# Reading side-chain swaps in an antibody against a pentapeptide repeat protein

The starting design is an antibody Fv whose loops sit mainly against loops of a pentapeptide repeat-containing protein from Enterobacterales. All structures and outcomes here come from computation, not measurement.

Target: NGAQLSQCNFKGASLKAAQLNQVNASQALFMEADLTGAHCKGSLFDQAIFVGAVLERTDFTGSRFFQSILHQVKASRALFIRCDLTYSDFTAADISMADLRGATISRTRMHRARQENAQFSGRQGILEFDEELLAAEAWSAQRQSRS

Starting design: VH: EVQLVQSGAEVKKPGASVKVSCKASGYTSFLDVNYWVRQAPGQGLEWIGEILLYNLIKNFNEKFKSRATLTVDTSTSTAYLELSSLRSEDTAVYYCARIGPKEYWGQGTLVTVSS VL: DIQMTQSPSSLSASVGDRVTITCKASQNINNSLAWFQQKPGKAPKGLIRSVSTLLSGVPSRFSGSGSGTDFTLTISSLQPEDFATYYCQQSGSDPPTFGQGTKVEIK

Modelled complex:
């Protein structure tokens, strides 16, 4: 709690149920880290990278994810209540049953995100599609199916 | 310290194109966003568009989408705005900005479109 | 496009005065509201993001408030370096749009 963790590397780390409230983790790396059930209230994750992280039931209430990358995270039942999600990127994330009520949503990408039963106060500002990314994905899938 | 230095003022005739450059010096994050706004003489600010540096995805104000091109040359840390089919109402100061946890703005580039 | 209407369009105030500028959105913008300061001949400078979050290096005399469609920028004690034009900007709906500006002049 309250720690300065900016630019720290937690790739693959086990942080299950960790106490990370009100930490500064701006620009930190959480690729494939496991934060299941962690307490991350009021924390700064601006420009942090969570590619492939496990964030199931993680409590991020009141945290900032400004320009953060959450590609392919497993964030089922995570709490993003009142988070700043401006420019955050949840491409291919699983946020099923997550709670995003009260979040600031502006330029928040959810291309191919699983959103079943996720709760929002409003969905204005969500970018559901990116035509350039869809085309690249189709090209890559076609190429892989031939090999 | 980051500085954004833009190319010099341009005078163009209607129908021409202009390309404004914006070179960043100093350390910046690849997760920053390059922003473009303009300001006509004596007027307020108008958002043109942006380019996301990490994946090069662009978002445009629909008003400009058919005429504006946004690019970035990462080897020179330079962003570009190209605006085609210029009209007299495109006369403005064009600003670039680098938007991240900190904001950095270029000095502005005056583009004057007159016959 | 979402229209952002500022009030007043200009004002005159003395050093030490409390200055209040309002910004009204034509529809709800989900707290995606920023404030900018611009001095003559200079680029805009961000002051506040997300209604009330001060950007780094911005003096604490600046504050933001509001919700829904009605927002306020307050300068609690005006300083000589604060006379400028102030703009609100919404980014909750594309395209981001700015208010028409409020010019603050020293009386």
């Amino acid at each position: 709690n309250g720690a300065q963790l900016s630019q720290c590397n937690f790739k693959g780390a086990s942080l299950k149920a960790a106490q990370l409230n009100q930490v500064n983790a701006s620009q930190a790396l959480f690729m494939e880290a496991d934060l299941t059930g962690a307490h991350c209230k009021g924390s700064l994750f601006d420009q942090a990278i969570f590619v492939g992280a496990v964030l199931e039931r993680t409590d991020f209430t009141g945290s900032r994810f400004f320009q953060s990358i959450l590609h392919q995270v497993k964030a089922s039942r995570a709490l993003f209540i009142r988070c700043d999600l401006t420019y955050s990127d949840f491409t291919a994330a699983d946020i099923s049953m997550a709670d995003l009520r009260g979040a600031t949503i502006s330029r928040t990408r959810m291309h191919r995100a699983r959103q079943e039963n996720a709760q929002f106060s409003g969905r204005q500002g969500i970018l559901e599609f990116d035509e350039e990314l869809l085309a690249a994905e189709a090209w890559s899938a076609q190429r892989q199916s031939r090999s | 310290e980051v500085q954004l230095v833009q190319s010099g003022a341009e005078v163009k005739k209607p129908g021409a194109s202009v390309k404004v450059s914006c070179k960043a010096s100093g350390y910046t994050s690849f997760l920053d966003v390059n922003y473009w706004v303009r300001q006509a003489p004596g007027q307020g600010l108008e958002w043109i568009g942006e380019i996301l540096l990490y994946n090069l995805i662009k978002n445009f104000n629909e008003k400009f989408k058919s005429r504006a091109t946004l690019t970035v040359d990462t080897s020179t840390s330079t962003a570009y705005l190209e605006l085609s089919s210029l009209r007299s109402e495109d006369t403005a100061v064009y600003y670039c900005a680098r938007i991240g946890p900190k904001e950095y703005w270029g000095q502005g580039t005056l583009v004057t479109v007159s016959s | 496009d979402i229209q952002m209407t500022q009030s007043p369009s200009s004002l005159s105030a003395s050093v030490g005065d409390r200055v209040t500028i309002t910004c009204k959105a034509s529809q709800n913008i989900n707290n995606s509201l920023a404030w900018f300061q611009q001095k003559p001949g200079k680029a805009p400078k961000g002051l506040i993001r997300s209604v009330s979050t001060l950007l780094s290096g911005v003096p604490s005399r600046f504050s933001g408030s509001g919700s829904g469609t009605d927002f306020t920028l307050t300068i609690s004690s005006l300083q000589p370096e604060d006379f400028a034009t102030y703009y609100c900007q919404q980014s909750g709906s594309d395209p981001p749009t700015f208010g028409q500006g409020t010019k603050v002049e020293i009386k």

Numbering is sequential along each chain. Heavy-chain CDR-H1 meets target Q47, I49 and I69, while CDR-H2 reaches Y87, D89, R107 and R109. Light-chain CDR-L3 lies against target S106, R107 and Q124. Each variant is built on the current lead, initially this design, and compared with it.

## Heavy-chain E50→M/L52→D, light-chain S93→I

What do these CDR-H2 and CDR-L3 swaps do?

Prediction: The modelled interface deteriorates sharply, with no reliable pose. Heavy-chain E50 had hydrogen-bonded to target Y87 and formed a salt bridge with R107, which methionine cannot do. The other two residues made little contact, but may share the blame.

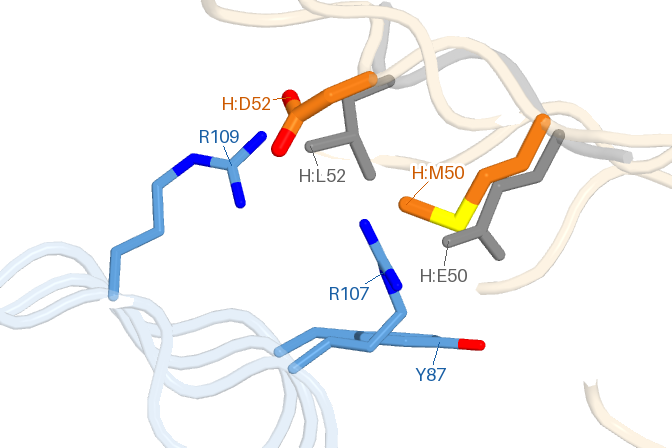
Heavy-chain E50→M/L52→D near target Y87, R107 and R109, with old side chains gray, new ones orange and target residues blue. Dashes in these pictures mark polar contacts in a single prediction; only those that persist from model to model count as bonds in the text.

## Heavy-chain I57→V

Does one methyl group in CDR-H2 matter?

Prediction: Predicted affinity is about the same, so the lead stays. Isoleucine rests against target R109 and D130; valine keeps only R109, suggesting the extra reach adds little.

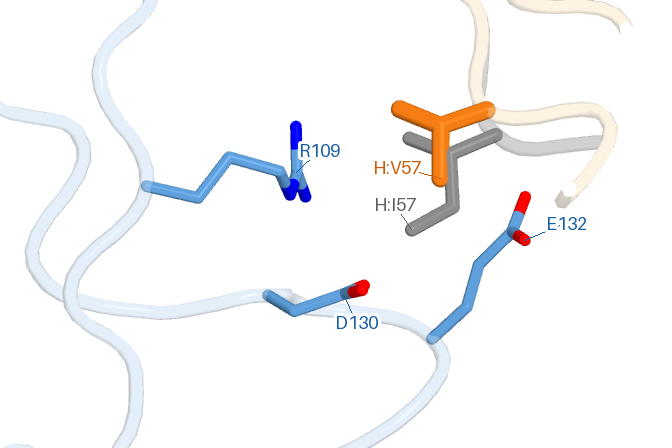
Heavy-chain I57→V beside target R109, D130 and E132.

## Heavy-chain S29→L/G100→I, light-chain S50→T

Can three small CDR residues grow?

Prediction: By the model, this variant is far less likely to bind, and its placement is uncertain. Leucine removes the heavy-chain S29 hydroxyl that bonded to target Q47. Heavy-chain G100 only grazed target Q47, F66 and Q67, as light-chain S50 did D84 and T104, so added bulk might also cause crowding.

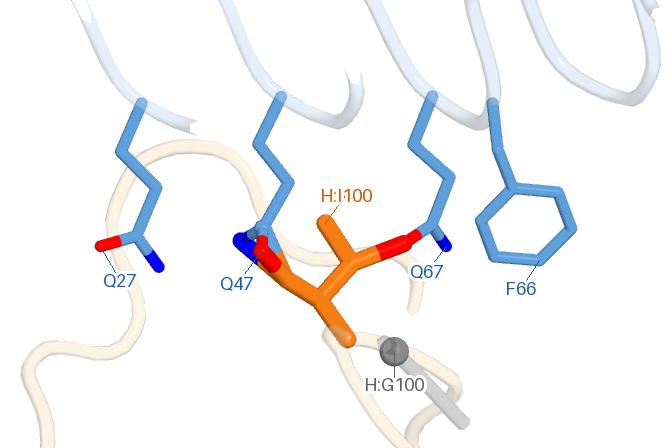
Heavy-chain G100→I near target Q47, F66 and Q67.

## Heavy-chain L31→F

How does an aromatic ring fare in CDR-H1?

Prediction: Predicted affinity is much lower, and no dependable pose emerges. Leucine nestled against target Q47, I49 and I69. Phenylalanine is also hydrophobic, so its larger, rigid shape is the likely problem.

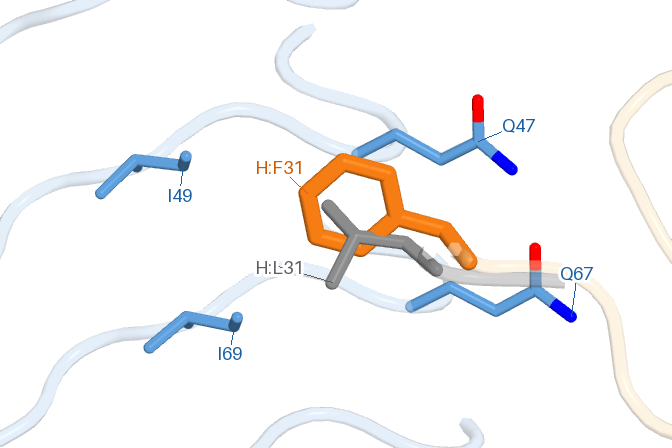
Heavy-chain L31→F beside target Q47, I49 and I69.

## Heavy-chain P101→I

What happens when CDR-H3 trades proline for isoleucine?

Prediction: The modelled interface improves, making this the current lead. Proline touched only target Q47, whereas isoleucine also reaches Q27 and D46. Even polar residues offer carbon surfaces, and covering more of them probably helps.

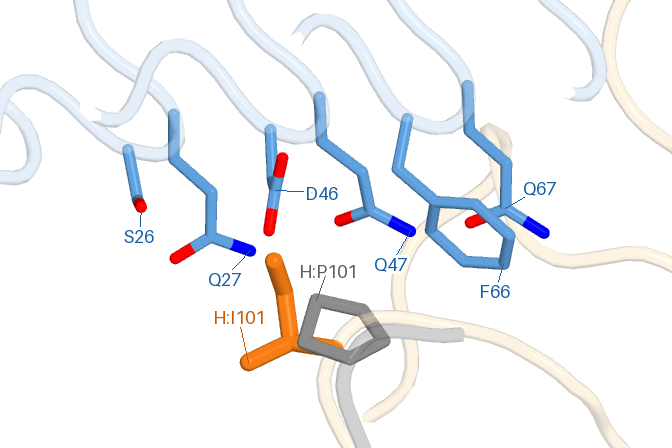
Heavy-chain P101→I among target Q27, D46 and Q47.

## Heavy-chain L52→F/I57→V

What if one CDR-H2 residue grows while another shrinks?

Prediction: Predicted affinity is lower, and the lead stands. Leucine only brushed target R109, and phenylalanine now leans on Y87, but valine loosens position 57's hold on R109. That loss may outweigh the gain, although I57→V alone was neutral earlier.

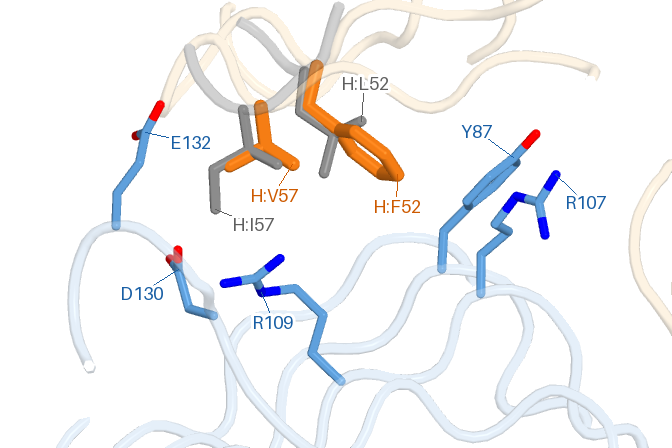
Heavy-chain L52→F/I57→V near target Y87, R109 and D130.

## Heavy-chain E50→L, light-chain S93→Y/D94→E

How does the model receive these CDR-H2 and CDR-L3 swaps?

Prediction: Binding looks far less likely, with no trustworthy pose. Heavy-chain E50 and light-chain D94 both formed salt bridges with target R107. One loses its charge and the other lengthens, plausibly disturbing both, while light-chain S93→Y adds bulk near target Q124.

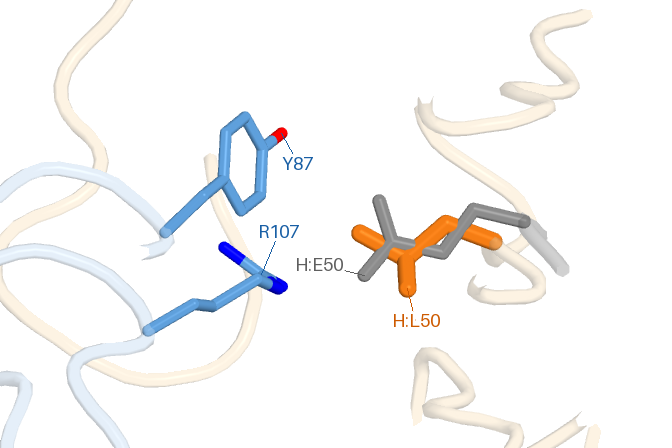
Heavy-chain E50→L beside target Y87 and R107.

## Heavy-chain N55→D/I99→V

What comes of an acid in CDR-H2 and a shorter residue in CDR-H3?

Prediction: The modelled interface is about as good as before, so neither swap is kept. Asparagine skimmed target D89; aspartate forms a salt bridge with R109. Valine preserves the backbone hydrogen bond to target Q67 and adds contact with F66. Why these gains bring no benefit is unclear.

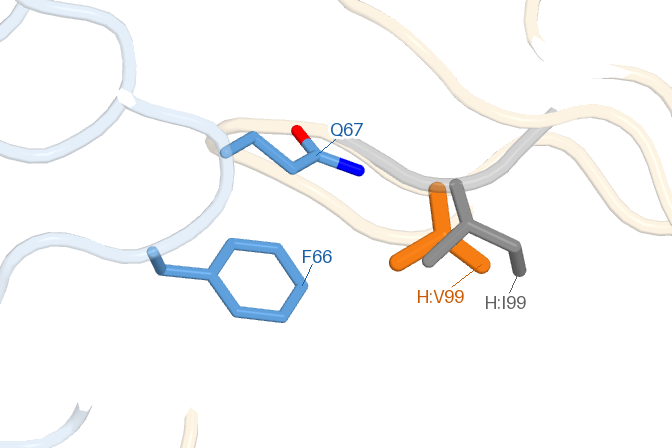
Heavy-chain I99→V beside target F66 and Q67.

## Heavy-chain I99→V, light-chain T53→M

Does that valine behave differently alongside a CDR-L2 methionine?

Prediction: Predicted affinity hardly moves, and the lead is unchanged. Valine repeats its contacts, as a backbone bond needs no particular side chain. Threonine scarcely met target R64, while the longer methionine lies against R64 and D84, without evident advantage.

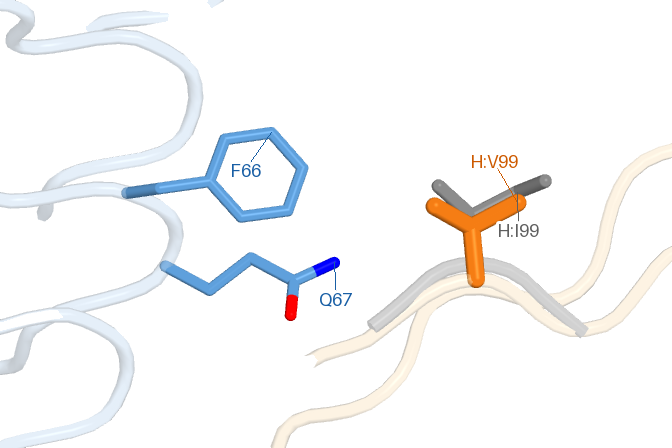
Heavy-chain I99→V with target F66 and Q67.

## Heavy-chain E50→A, light-chain S93→Y/P96→L

What follows from alanine in CDR-H2 and two larger CDR-L3 residues?

Prediction: The modelled interface deteriorates. Alanine gives up the salt bridge to target R107 and the hydrogen bond to Y87, though heavy-chain Y35 now bonds to Y87 and L52 rests on it. Light-chain Y93 gains a hydrogen bond to target Q124, and L96 contacts R107 as proline did. These apparently cannot replace the glutamate.

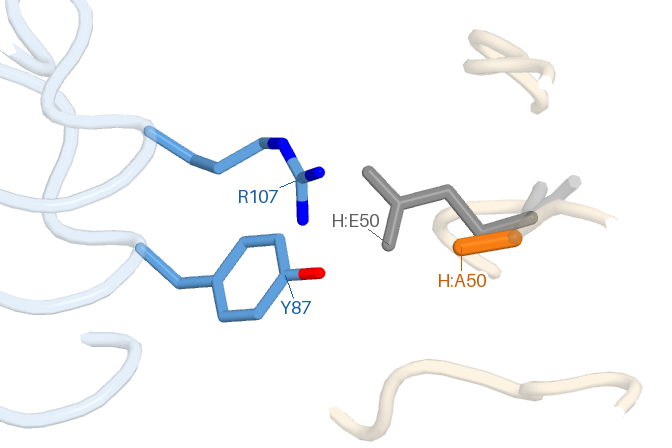
Heavy-chain E50→A beside target Y87 and R107.

## Heavy-chain L31→Y, light-chain S93→Y

How do tyrosines suit CDR-H1 and CDR-L3?

Prediction: Predicted affinity is far lower, and the model cannot place the antibody confidently. Light-chain Y93 allowed a pose in the previous variant, so suspicion falls on heavy-chain Y31. Like phenylalanine, it may not fit against target Q47, I49 and I69.

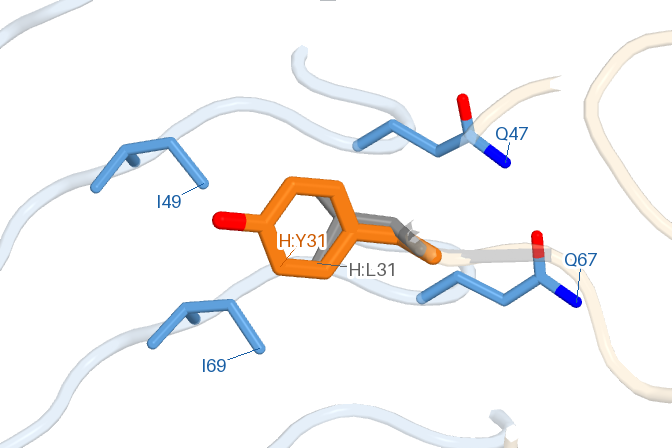
Heavy-chain L31→Y near target Q47, I49 and I69.

## Light-chain N30→D/T53→M/D94→L

What does one swap in each light-chain CDR do?

Prediction: By the model, this variant is more likely to bind, and it becomes the current lead. L94 trades a salt bridge with target R107 for packing, which arginine's long carbon stem allows. M53 settles against target R64, while D30 loses asparagine's hydrogen bond to the target Q124 backbone. Light-chain S32 and R49 also lose polar links to target I105 and D46. Better packing may compensate, but no single swap can be credited.

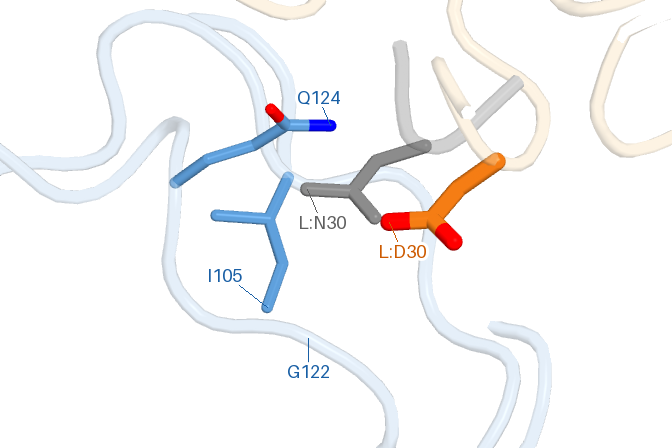
Light-chain N30→D near target I105, G122 and Q124.

## Heavy-chain Y35→E, light-chain L94→F/P96→R

What about two new charges and a ring in CDR-H1 and CDR-L3?

Prediction: The modelled interface deteriorates greatly, so the lead holds. Heavy-chain E35 and light-chain R96 both gain hydrogen bonds to target Y87, and light-chain F94 keeps leucine's contact with R107. However, R96 puts a positive charge beside target R107, where repulsion is a plausible cost. Heavy-chain I57 also loses target D130.

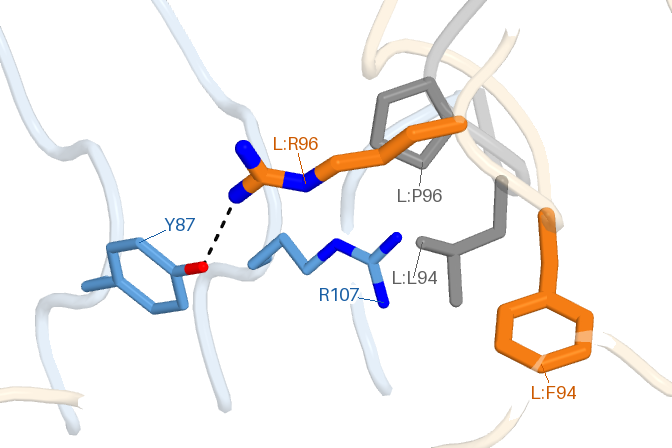
Light-chain L94→F/P96→R beside target Y87 and R107.

## Heavy-chain L52→F/N55→D

How do these two CDR-H2 swaps work together?

Prediction: Predicted affinity is higher, and the variant takes the lead. Both original residues made only glancing contact. Now F52 lies against target Y87 and R109, and D55 forms a salt bridge with R109 despite the nearby negative D89. Heavy-chain Y54 adds a hydrogen bond to R109. Neither swap gave a gain in its earlier pairing, so the benefit probably depends on context.

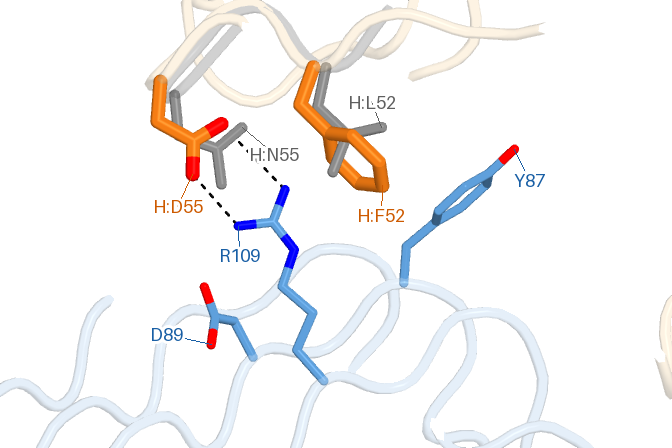
Heavy-chain L52→F/N55→D among target Y87, D89 and R109.

## What this target wants

The best design carries heavy-chain L52→F/N55→D/P101→I and light-chain N30→D/T53→M/D94→L. Its interface is confidently modelled, and its predicted affinity is far higher than the starting design's.

Final design: VH: EVQLVQSGAEVKKPGASVKVSCKASGYTSFLDVNYWVRQAPGQGLEWIGEIFLYDLIKNFNEKFKSRATLTVDTSTSTAYLELSSLRSEDTAVYYCARIGIKEYWGQGTLVTVSS VL: DIQMTQSPSSLSASVGDRVTITCKASQNIDNSLAWFQQKPGKAPKGLIRSVSMLLSGVPSRFSGSGSGTDFTLTISSLQPEDFATYYCQQSGSLPPTFGQGTKVEIK

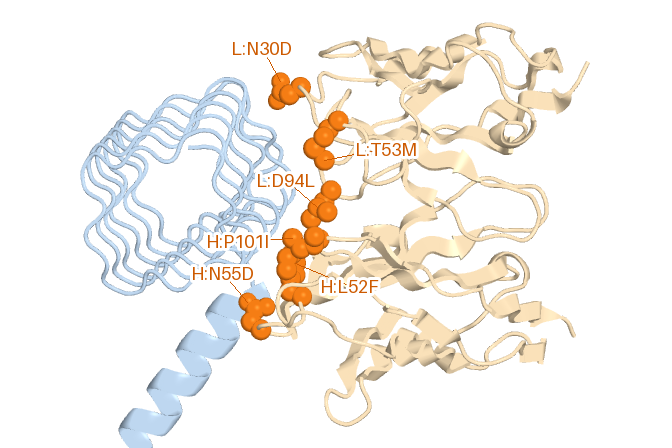
The whole final complex, with the target pale blue, the binder pale orange and changed side chains as orange spheres.

Around target Q47, the predictions favor aliphatic side chains: leucine at heavy-chain 31 and isoleucine at 101, with S29 and D32 supplying hydrogen bonds. At target Y87 and R107 they favor heavy-chain E50; every variant lacking it fares worse, though always with other swaps present. Light-chain 94 can be leucine rather than an acid. Around target R109, they favor heavy-chain F52 and D55 together, with Y54 and I57 retained.

The predictions argue against aromatic rings at heavy-chain 31 and, less directly, against enlarging heavy-chain S29 and G100 together or placing a positive charge beside target R107.